Designing a minibinder against a PIN domain-containing protein

The target is a PIN domain-containing protein.

Target sequence: MMKIYLDMCCFNRPYDIQTAARIKLETEAKLFIQNAVLDSKLILVWSFILDYENSANPYPDHREAIVEWKTLSKHYISALDSIRELGATIAIKTGIKSKDALHLACAVEAKCDYFITTDRVFLKKAQSLQEIKTLNPIDFAILMENS

Starting binder sequence: RRRRGSDGDDDDDEVYRRYVESYRIGKEILAELKRSGASPETRRRRRRRAIRYLLLYEVYSYLYYRR

Backbone model:
């Protein structure tokens, strides 16, 4: 069973303006992925940095709906010094910003099979990181159908 | 302006109603779960049902705002 890490941008996607076809497709893909988590077809990972980002969401109904996904996760990654050190190493190696590199550090520590994000710059920079595969939610949903 | 729910606005009214109901039902199940003394398995099953309603809330949010 695949273990995944969903970036906060995936959780927020349904609440974005849906005028662009890419955004509509990404919304549908992440909803499909979340349904697979609910059906126990995927293992979801949660982390302190996801908690941090969601706590800053100014919309209470969005924030409260999103935090419930933490209760379905099988693994939680805490703010440990080893995670901060790994995040710093990833940031240097890839050029990814410190906060995003902490997300990757958590996913690598949890031994996730995939890191899923809609951030195209992040995806390009993360291609050099061999410890984990990163995908757009559309590409991951297609991968699920083929497996 | 009152009772327009049966005329040509049915899709908008239906999406808005399901948007509000999905969130309300999900939150109510979670509130009942906190007060319940049910078994761990029953609590896990009810939590998953609540989160399915919160996922439907996300679906109806998407449908409502895509217009």

All structures and outcomes described here are computed predictions, not laboratory measurements.

Problem. How does the starting binder respond to Y19V+I51D?

Solution. The pair is predicted to impair binding. Binder Y19 only grazes target D61, whereas binder I51 nestles against target L38, E68, W69 and L72. The candidate cannot be placed reliably, perhaps because aspartate brings a negative charge into a largely hydrophobic patch beside a glutamate.

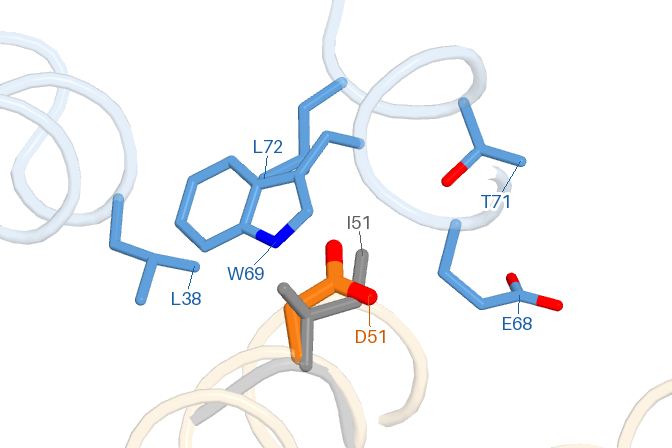
I51D overlaid on the parent's pose near target L38, E68, W69 and L72, with the old side chain gray, the new one orange and target residues blue. Dashes in these pictures mark polar contacts in a single prediction; the description keeps to bonds found in a majority of the models.

Problem. What does R47L+R66N do in the binder's second helix?

Solution. The modelled interaction gets weaker. In the parent sequence, R47 rests on target T71, and R66 lies against target Q18, near the like-charged target K24. Removing that repulsion might seem helpful, but the candidate has no dependable pose to explain the result.

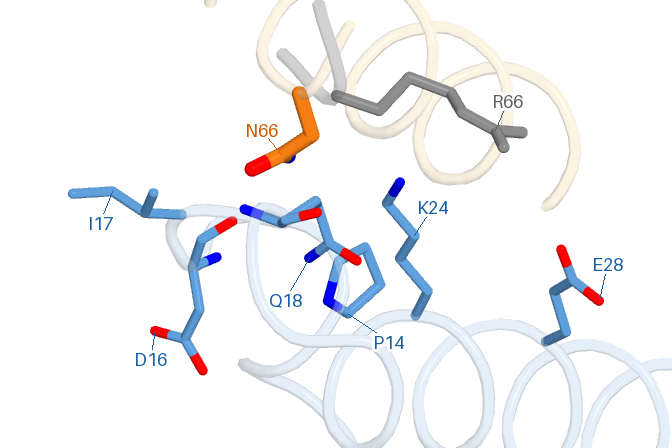
R66N overlaid on the parent's pose near target Q18, K24 and E28.

Problem. How does L30F+R52K compare with the parent sequence?

Solution. It comes out behind in the prediction. Binder L30 touches target E68, while binder R52 lies on target L38 and forms a salt bridge with target D39. Both mutations preserve general chemical character, yet the binding mode becomes uncertain, suggesting that shape or reach matters.

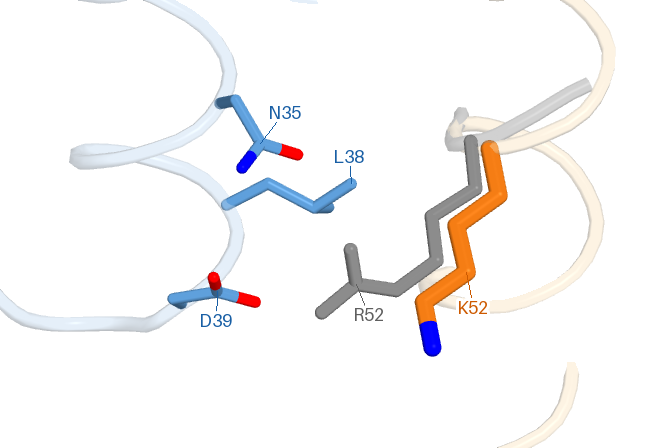
R52K beside target N35, L38 and D39.

Problem. What follows from Y23R+L54K, one mutation in each helix?

Solution. Predicted binding weakens, so the starting design remains the parent sequence. Its Y23 contacts target D61 and hydrogen-bonds to target E64, and its L54 covers target A65 and E68. No convincing complex emerges, so added positive charge may be a poor substitute for packing, even on this acidic surface.

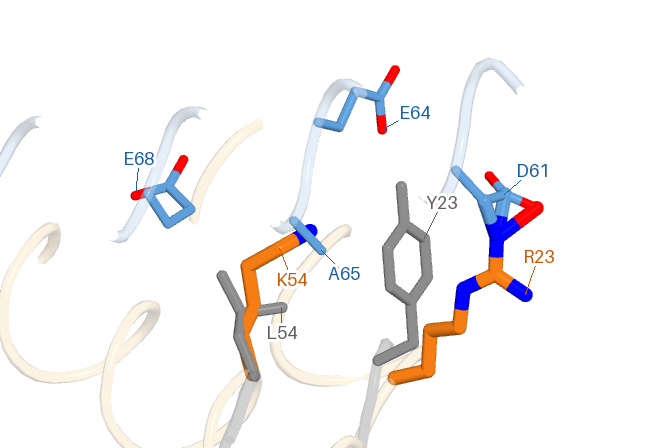
Y23R+L54K with target D61, E64, A65 and E68.

Problem. What happens with E58D+S61H in the second helix?

Solution. The modelled interaction gets much stronger, and this candidate becomes the parent sequence. The shorter binder D58 keeps the contact with target P14 and the salt bridge to target K30, adding a hydrogen bond to target Y15. Binder H61 touches target Y15 as serine does, and also hydrogen-bonds to the backbone of target P14. Either new bond could contribute to the gain.

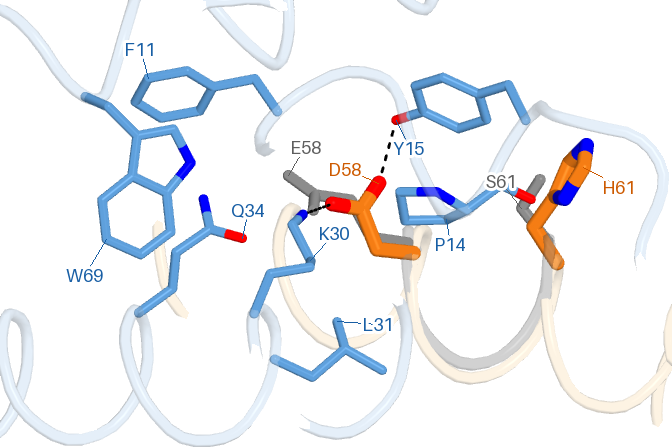
E58D+S61H with target residues including P14, Y15 and K30.

Problem. How does L54G+R66K fare?

Solution. It falls far behind in the prediction, with no trustworthy pose. Glycine removes the side chain covering target A65 and E68 and tends to destabilize helices. In this parent, R66 forms a salt bridge with target E28 and uses its backbone to hydrogen-bond to target K24. Lysine keeps the charge, making glycine the likelier cause, though neither is tested alone.

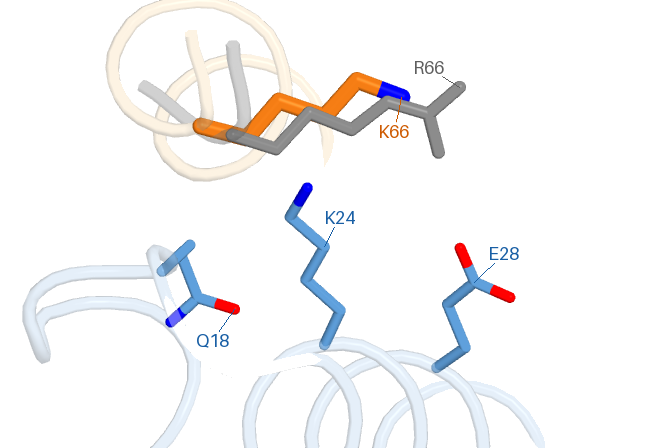
R66K near target Q18, K24 and E28.

Problem. What is the effect of R47N+L55D?

Solution. It is predicted to impair binding severely. The parent's R47 pairs with target E68 and touches target T71, while its L55 sits among target Q34, N35, L38 and W69. The candidate's placement is unresolved, plausibly because one mutation removes a salt bridge and the other puts charge into a packed site.

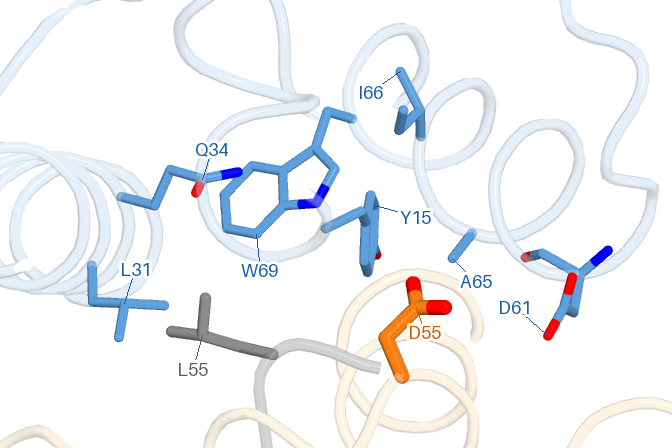
L55D overlaid on the parent's pose, with target L31, Q34 and W69 among the residues drawn.

Problem. Where does R1Q+L54Y stand against the parent sequence?

Solution. It comes out far ahead in the prediction, and both mutations are carried forward. Binder position 1, in a loop, has no lasting target contact before or after. Binder Y54 meets target A65 and E68 just as leucine does, while binder Y57 loses contact with target Y15. The larger ring may cover the target helix better, but the contacts do not settle the cause.

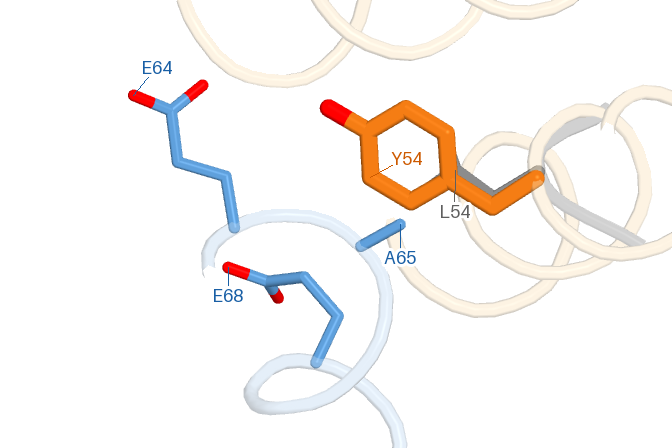
L54Y beside target E64, A65 and E68.

Problem. What does R47Q+I51V do to the interaction?

Solution. The modelled interaction gets much weaker. Binder Q47 loses arginine's salt bridge to target E68 and only brushes target T71. Binder V51 retains isoleucine's neighbours, target L38, E68, W69 and L72, but being a carbon smaller may fill the space less well.

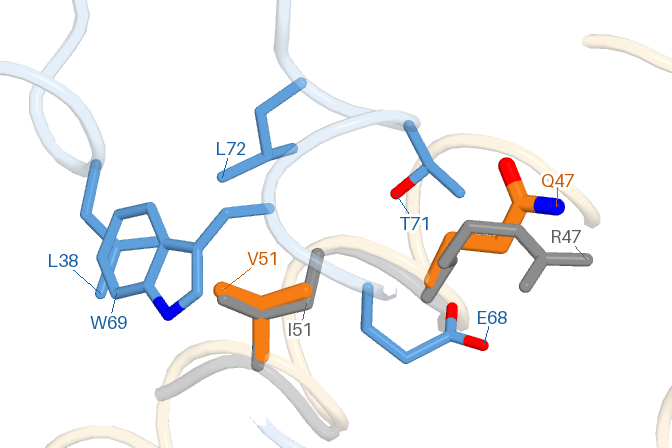
R47Q+I51V with target L38, E68, W69, T71 and L72.

Problem. How does the binder respond to R47T+D58M?

Solution. Predicted binding drops sharply, and no reliable pose is found. Threonine cannot reproduce the salt bridge from binder R47 to target E68. Methionine likewise cannot replace the salt bridge from binder D58 to target K30 or its hydrogen bond to target Y15. Either loss could matter.

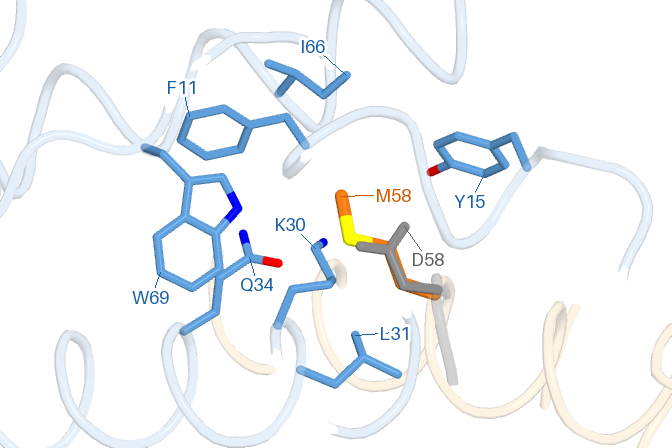
D58M among target residues including Y15, K30 and L31.

Problem. What comes of Y16E+I51V?

Solution. This candidate comes out far behind in the prediction. Binder position 16 has no persistent target contact with either residue. Binder V51 again keeps isoleucine's partners, while binder D58 stops packing against target Y15. A looser fit at position 51 is plausible, though an indirect effect of Y16E on the first helix remains possible.

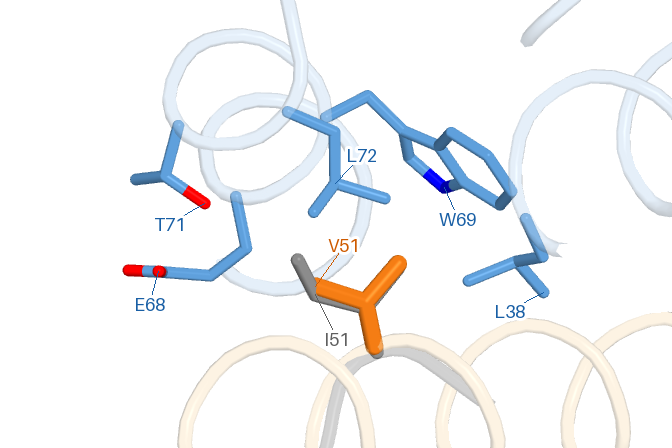
I51V against target L38, E68, W69 and L72.

Problem. What about G5P+D12A, near the binder's amino terminus?

Solution. Predicted binding is essentially unchanged, and the parent sequence is retained. Neither loop position 5 nor helical position 12 engages the target steadily, before or after, which probably explains the tolerance.

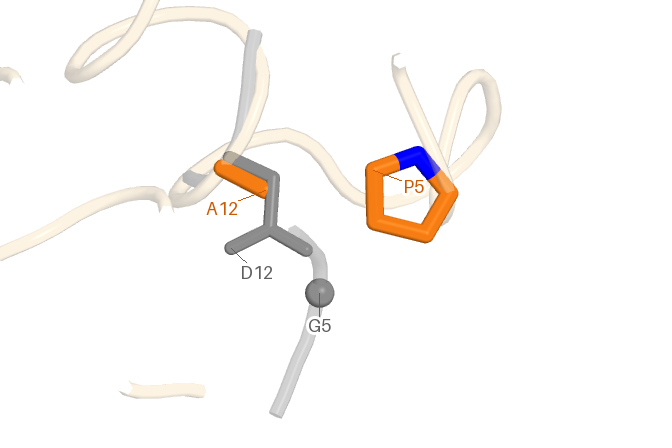
G5P+D12A with the old binder overlaid on the new pose and no target residue near enough to draw.

Problem. How does R47Q+R67D fare?

Solution. It is predicted to impair binding greatly. Binder Q47 again gives up the salt bridge to target E68 and most of the contact with target T71. Binder position 67, previously free, now skims target K24. Elsewhere, binder Y57 regains target Y15, but binder R52 loses its hydrogen bond to target N35 and binder R66 its salt bridge to target E28. The losses appear to outweigh the gains.

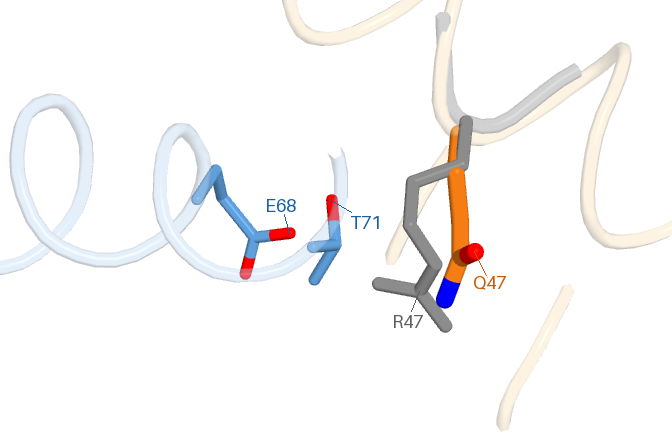
R47Q beside target E68 and T71.

Problem. What results from the combination I51V+R67D?

Solution. The modelled interaction weakens markedly. Binder V51 keeps the same neighbours, and binder D67 gains a salt bridge to target K24. However, the bonds from binder R52 to target N35 and binder R66 to target E28 disappear again. A new ion pair at the chain's end apparently cannot offset the other changes.

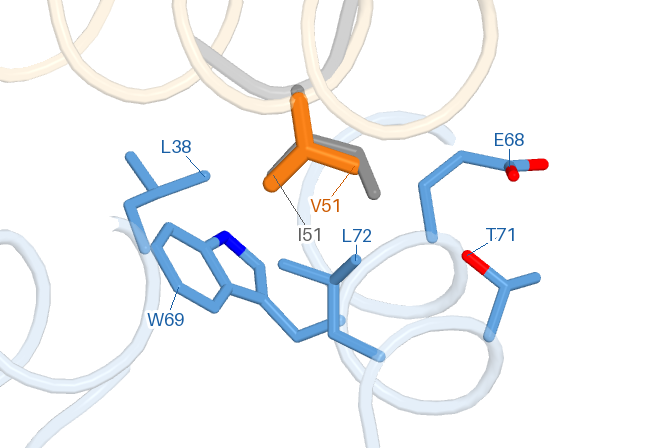
I51V surrounded by target L38, E68, W69, T71 and L72.

Problem. What is the effect of R52D+D58E?

Solution. It lands far behind in the prediction, without a credible pose. The parent's R52 engages target N35, L38 and D39, so an aspartate there would probably be repelled by target D39. At binder position 58, the candidate restores the glutamate that lacks a hydrogen bond to target Y15 in the starting design.

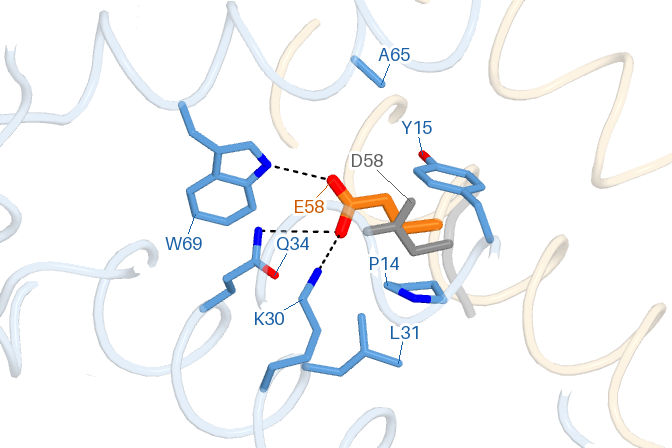
D58E with target residues including P14, Y15 and K30.

Problem. How does R46L+R67D compare with the parent sequence?

Solution. The two are about level in the prediction, and the parent stays. Neither position holds a steady target contact before or after, although binder R66 again loses its salt bridge to target E28. That bridge therefore seems dispensable. Unless R46L compensates, this also points to R47Q and I51V as the main liabilities in the earlier candidates containing R67D.

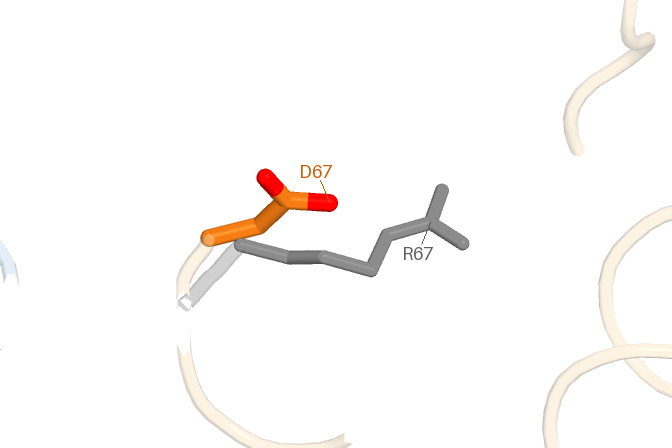
R67D, with no target residue close enough to show.

Problem. What happens with Y54F+H61M?

Solution. The pair is predicted to impair binding substantially. Binder F54 still lies on target A65 and E68 but lacks tyrosine's hydroxyl. Binder M61 still touches target Y15 but loses histidine's hydrogen bond to the backbone of target P14. That bond offers the most visible explanation, though the hydroxyl may also matter.

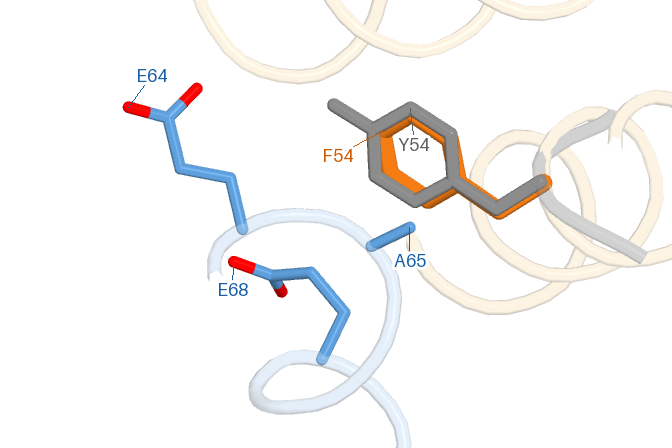
Y54F next to target E64, A65 and E68.

The best design overall carries R1Q+L54Y+E58D+S61H. It comes out far ahead of the start in the prediction, with a confidently modelled interface.

Final binder sequence: QRRRGSDGDDDDDEVYRRYVESYRIGKEILAELKRSGASPETRRRRRRRAIRYYLLYDVYHYLYYRR

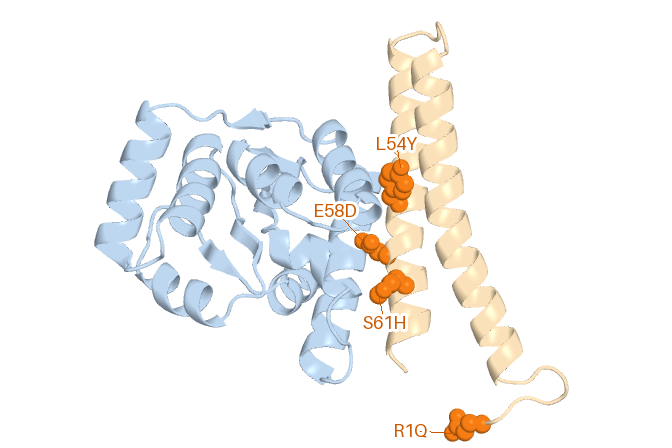
The final complex, with the target pale blue, the binder pale orange and the side chains changed by R1Q+L54Y+E58D+S61H as orange spheres.

For this target, the predictions favor a binder whose second helix combines close packing with well-placed polar groups. Because the mutations come in pairs, each preference is an inference. Binder I51 and L55 supply hydrophobic bulk against target L38 and W69, and tyrosine at binder position 54 covers target A65 and E68. Arginines at binder positions 47 and 52 reach target E68 and D39, respectively. Around target P14, Y15 and K30, the favored pairing is a short acid at binder position 58 and a hydrogen-bonding histidine at 61.

Binder Y23, K27 and L30 add contacts from the first helix, and binder R48, Y57, V59 and Y62 also line the interface, though most of these are never varied. The predictions disfavor candidates that shrink binder I51, put charge at 51, 54 or 55, place glycine at 54, replace the arginines at 47 or 52, or strip the polar groups from 58 or 61.